Q: A methionine flanked by a valine and a nearby histidine marks this arginine-rich site on a BadM/Rrf2 family transcriptional regulator from Deinococcus.

The target is: MTTGSASTGKLSTRTAMAVHILTLVGANPDVAHSSEWLAGSLGVHPVMVRQVTSRLRAAGLVETRRGKAGLRLTRPASAMTLLDVYRAVEDGDALLALHARPNPSCPVGSGIQAVLEDVFEEARTAFERSLAARTVADVMARVLSRAG

The starting minibinder is: GPNFDFSDIPGFEDLSDDLQDMVRALAEYAMLEAEENGGNMSREDLERIVEEVRPYMLDEMADFSPEEADQFFDDLLNVVWDGYLEPFIEAQQ

How do they meet?

A: Every structure and outcome here is computed, and none is measured. The binder's first two helices cover the target's H45, V47 and M48, while acidic binder residues pair with its K10, R14 and R55. Each trial alters the working design, the best so far.

Q: What does the first trial, M22->Q/V53->I, do to the binder?

A: M22 rests on the target's M48, and V53 on its H45 and V47. The model rates the variant far less likely to bind and cannot place it reliably. A polar amide may suit this greasy patch poorly, though isoleucine could also contribute.

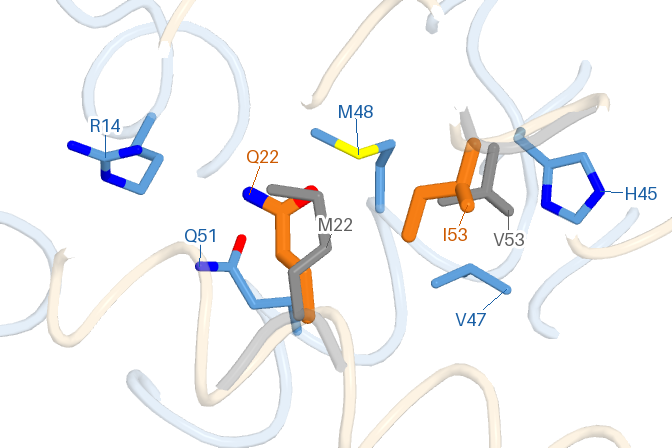
M22->Q/V53->I is overlaid on the earlier pose, with old side chains gray, new ones orange and target residues, including H45, V47 and M48, blue. These views use one predicted model apiece and draw its polar contacts as dashes; some don't hold up in repeat predictions, and the text doesn't count them.

Q: And I89->V?

A: The binder's I89, in the third helix, has no lasting target contact. Predicted binding becomes more likely, so the substitution is kept. Valine has no such contact either, but binder D21 and M22 now lean on target Q51, suggesting an indirect effect.

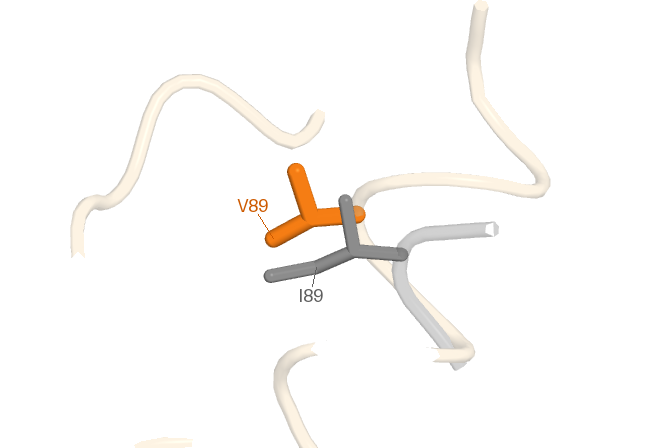
I89->V is shown with no target residue near enough to draw.

Q: What about Y29->H/L32->D?

A: In the first helix, Y29 lies against target H45, P46, V47 and R50, while L32 grazes R50. This pair is more likely to bind, by the model, and joins the working design. H29 keeps all those neighbors except R50, which now forms a salt bridge with D32. That charge pairing plausibly helps, though neither substitution is tested alone.

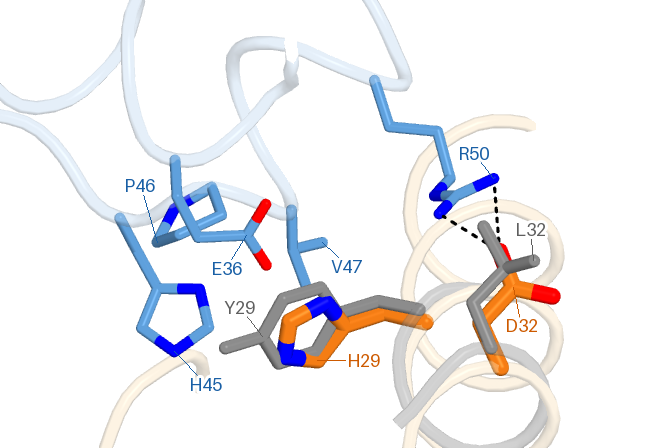
Y29->H/L32->D appears beside target H45, P46, V47 and R50.

Q: How does E28->R/V53->A fare?

A: E28 pairs with target R50, and V53 touches target H45 and V47. Modelled binding is much less likely, with no dependable pose. Arginine may repel R50, and alanine may leave a gap.

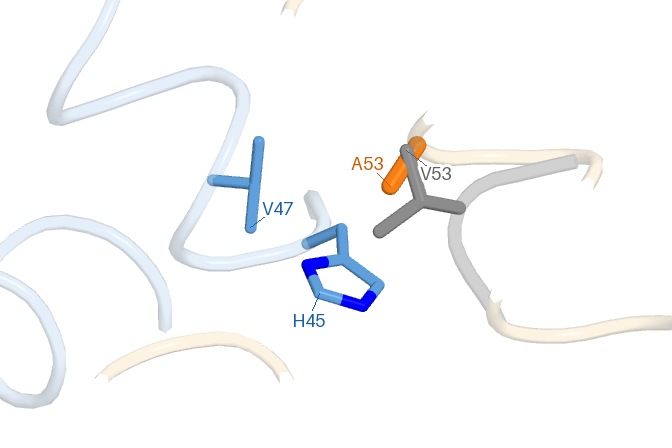
V53->A is shown with target H45 and V47.

Q: What follows from M22->N/L26->V?

A: M22 contacts target M48 and Q51, and L26 just reaches target V47. The prediction is a design far less likely to bind. No clear placement emerges, perhaps because position 22 again loses its nonpolar side chain.

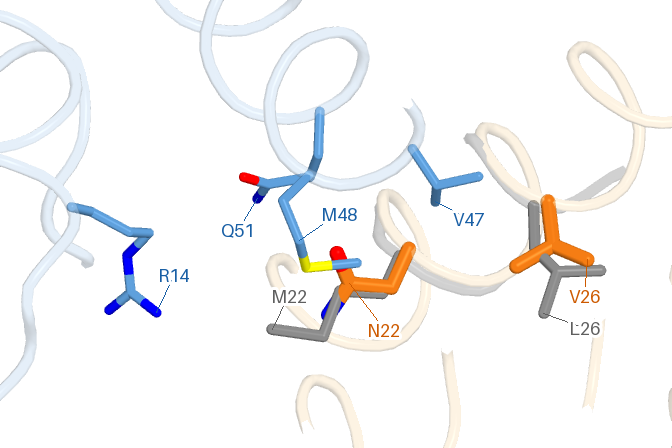
M22->N/L26->V appears near target V47, M48 and Q51.

Q: And D32->P/E52->I?

A: D32 bridges to target R50, while E52, in the second helix, hydrogen-bonds to target H45. Binding becomes much less likely in the model, and the pose is uncertain. Neither new side chain can make those bonds, and proline may also distort the helix.

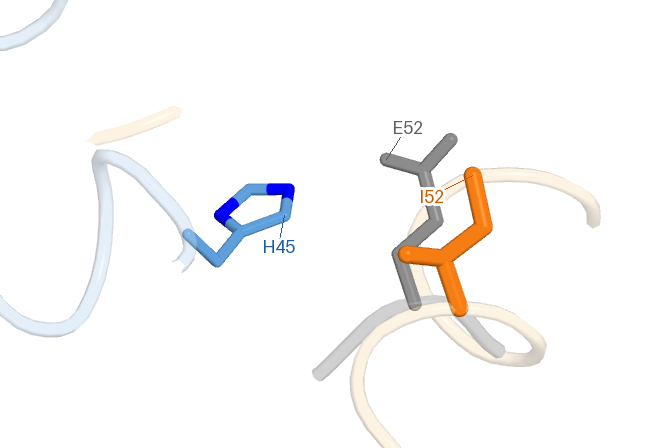
E52->I is overlaid on the earlier pose beside target H45.

Q: What happens with A25->L/E60->L?

A: A25 nestles against target V47, R50 and Q51, and E60 forms a salt bridge with target R14. The variant is predicted less likely to bind. L25 keeps R50 and Q51 but loses V47, and L60 has no stable partner. Crowding or the lost charge pair could be responsible.

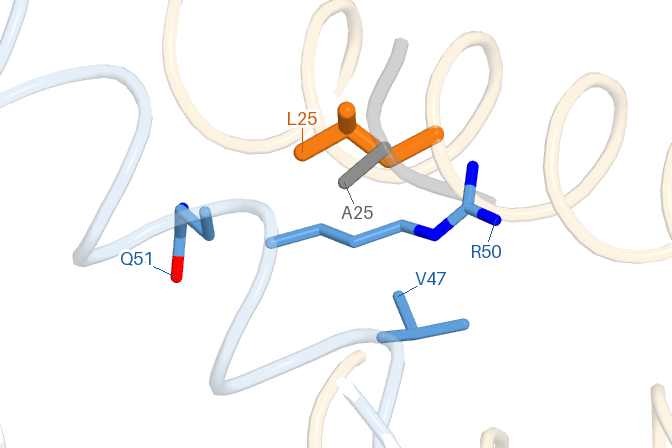
A25->L is drawn with target V47, R50 and Q51.

Q: How about D14->F/S16->T?

A: Both lie in a binder loop, where only S16 brushes the target, at D91. By the model, this design is less likely to bind. Neither new residue holds a contact, and binder A62 leaves target T8, but the contacts offer no clear explanation.

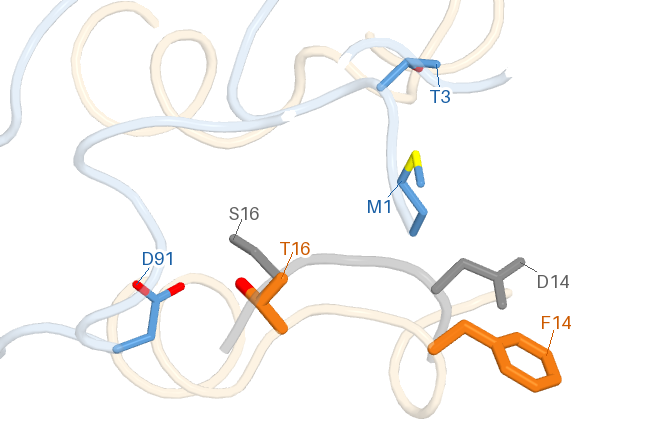
D14->F/S16->T appears with target M1, T3 and D91.

Q: What does E28->R/F64->W do?

A: E28 lies along target R50 and pairs with its charge, while the loop residue F64 has no regular partner. The computed chance of binding falls. R28 still touches R50 without the salt bridge, and W64 gains nothing. Facing one arginine with another is a likely cost.

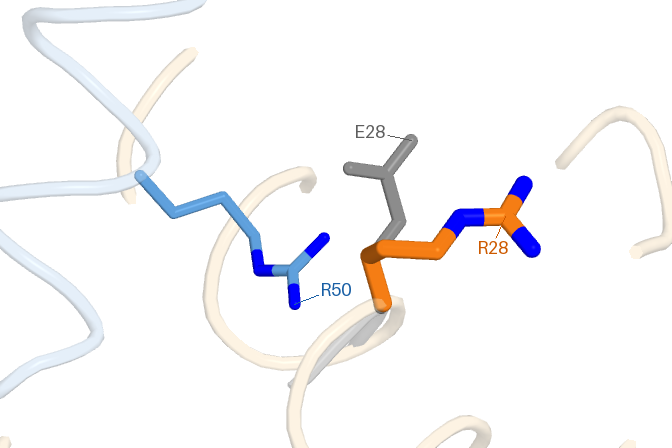
E28->R is shown beside target R50.

Q: And E52->A/D59->E?

A: E52 hydrogen-bonds to target H45, and D59 pairs with target K10. The model finds binding less likely. A52 touches H45 without the bond, E59 only skims K10, and binder Y56 loses its hold on H45. These weakened polar links probably matter.

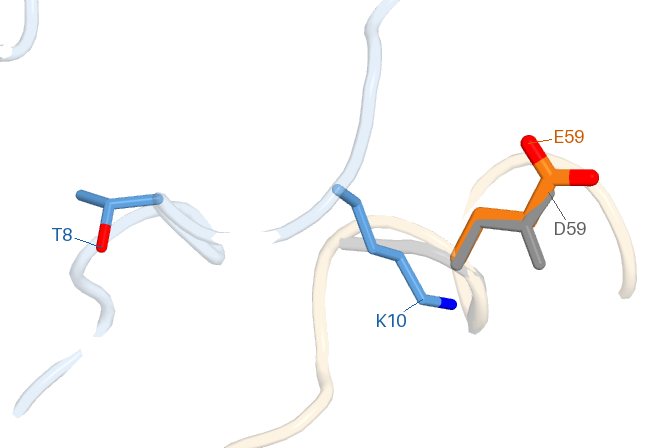
D59->E is drawn with target T8 and K10.

Q: What comes of E28->S/D32->N?

A: Both acids form salt bridges with target R50. Without them, the design is far less likely to bind, according to the model. S28 and N32 scarcely reach R50, and binder M22 slips off target M48. This suggests that R50 needs negative charge opposite it.

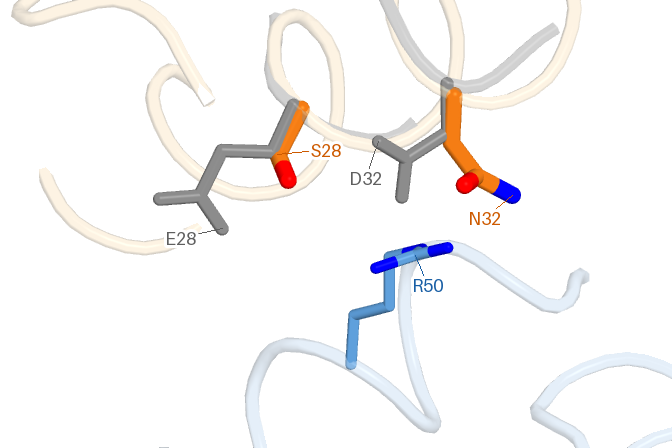
E28->S/D32->N appears next to target R50.

Q: How does V53->L/Y56->H turn out?

A: V53 meets target H45 and V47. Y56 covers target V44, H45 and M48 and hydrogen-bonds to the H45 backbone. Binding is predicted to be less likely. L53 keeps the valine's partners, but H56 retains only M48, which binder M22 no longer touches. The smaller ring may cover the patch too thinly.

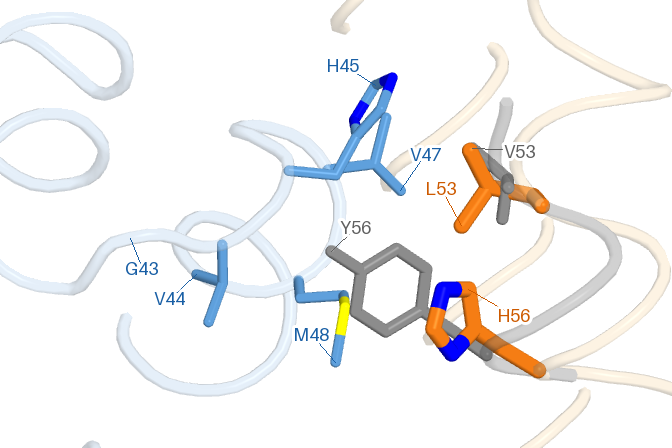
V53->L/Y56->H is shown with target V44, H45, V47 and M48.

Q: What about D18->P/M22->L?

A: D18 forms salt bridges with target R14 and R55 but sits near the like-charged target D91. M22 rests on target M48 and Q51. The model judges this pair more likely to bind, and both are carried forward. P18 fits against R14, R55 and D91, with a backbone hydrogen bond to Q51, while L22 adds target V47 to the methionine's contacts. Proline is often tolerated near a helix's start and may relieve repulsion, and leucine may fill the patch better, but their shares cannot be separated.

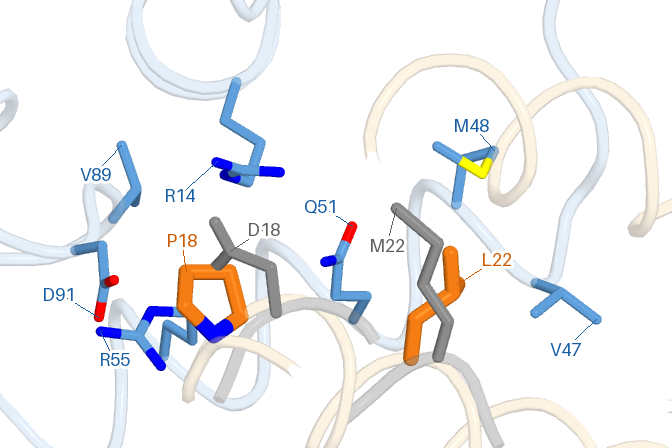
D18->P/M22->L appears among target R14, V47, M48, Q51, R55 and D91.

Q: And E60->Q?

A: E60 pairs with target R14. The substitution leaves the design less likely to bind in the model. Q60 still hydrogen-bonds to R14 and is similar in size, so the charge itself appears to count.

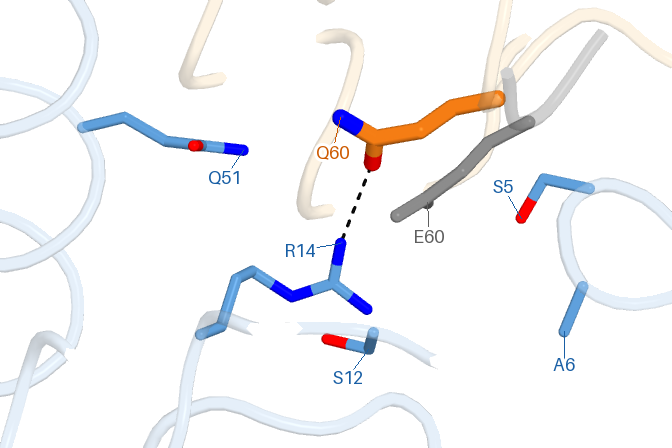
E60->Q is drawn with target S12, R14 and Q51.

Q: What happens with A25->Q/Y56->F?

A: A25 now touches target R50 and Q51, and Y56 touches target H45 and M48. The predicted likelihood of binding drops sharply. Q25 adds a hydrogen bond to R50 and F56 meets target V44 and M48, but the binder shifts, with E28 no longer lying against R50, nor V53 against H45. Bulk at 25 or the missing hydroxyl at 56 may unsettle the fit.

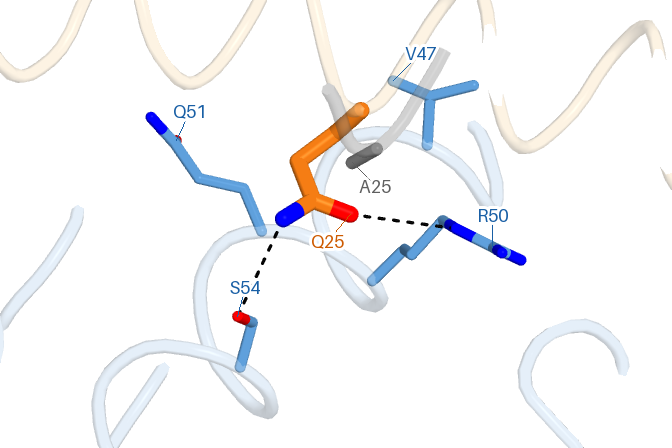
A25->Q is shown near target V47, R50 and Q51.

Q: How about L22->E/E60->Q?

A: L22 sits on target V47, M48 and Q51, and E60 bridges to target R14. This variant is far less likely to bind, by the model, and has no convincing pose. E60->Q alone costs less, so charge in the nonpolar patch probably adds to the harm.

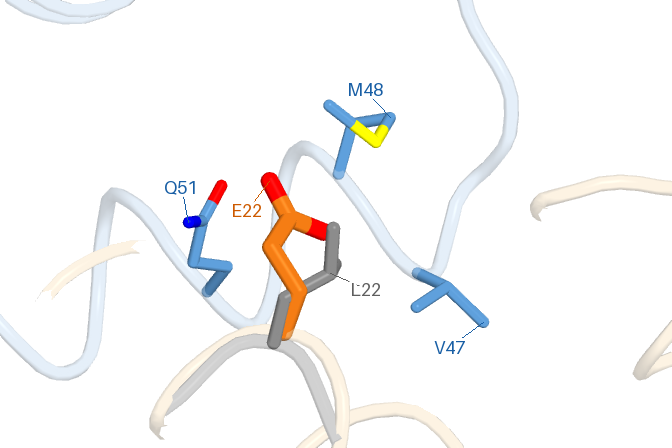
L22->E is overlaid on the earlier pose by target V47, M48 and Q51.

Q: What does D17->S/A62->S do?

A: D17 lightly touches target R55 and D91, while the loop residue A62 has no persistent contact at this stage. Modelled binding becomes more likely, and the working design takes both. S17 hydrogen-bonds to R55, and S62 to the backbone of target A6. Either bond could help, as could removing an acid near D91.

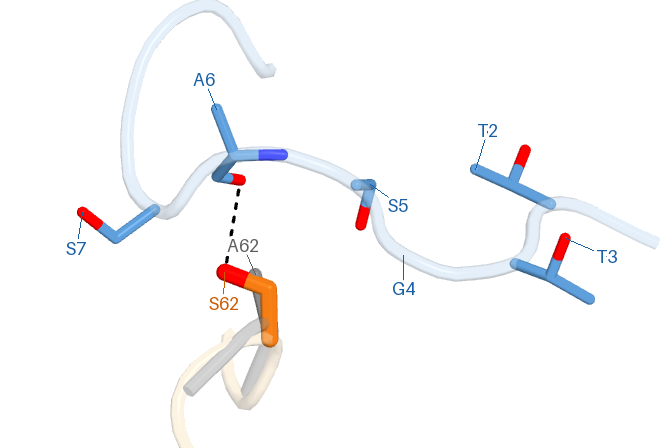
A62->S appears beside target S5, A6 and S7.

Q: And L22->K/D32->N?

A: L22 contacts target V47, M48 and Q51, and D32 pairs with target R50. The model makes binding much less likely and settles on no pose. Lysine presumably fits the greasy patch badly, while asparagine gives up a salt bridge.

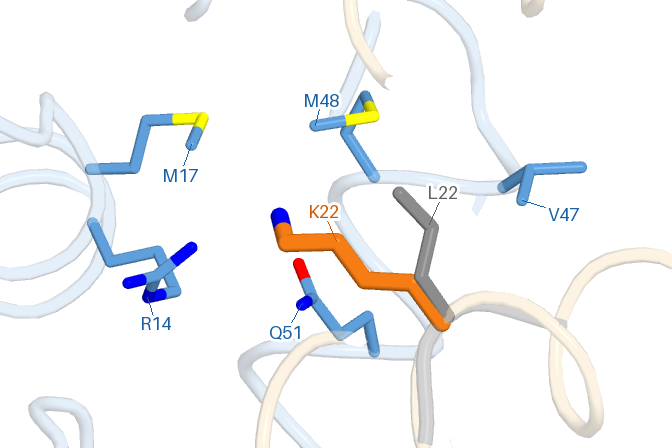
L22->K is overlaid on the earlier pose near target V47, M48 and Q51.

Q: Which design is best overall?

A: The one carrying D17->S/D18->P/M22->L/Y29->H/L32->D/A62->S/I89->V, which is predicted far more likely to bind than the start, with a confidently modelled interface.

Its sequence is: GPNFDFSDIPGFEDLSSPLQDLVRALAEHAMDEAEENGGNMSREDLERIVEEVRPYMLDEMSDFSPEEADQFFDDLLNVVWDGYLEPFVEAQQ

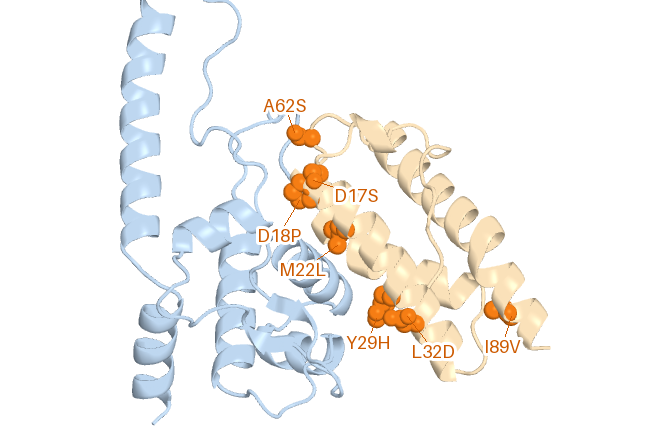
The whole final complex shows the target in pale blue and the binder in pale orange, with side chains that differ from the start as orange spheres.

Q: What does this target want from a binder?

A: The predictions favor a nonpolar center, with binder L22, V53 and Y56 over target V47 and M48, a small residue at 25, and binder H29 and E52 beside target H45. Around that center, they favor acids facing the target's arginines: E28 and D32 for R50, E60 for R14, and D21, which is never varied, for R55. Uncharged S17 and P18 suit the edge near target D91, and S62 offers a hydrogen bond to the target's backbone.

Most substitutions come in pairs, so these preferences are largely inferred. Designs fare worse in the model with a polar or charged residue at 22, bulk at 25, a replacement for Y56, or the loss of the acids facing target R14, H45 and R50.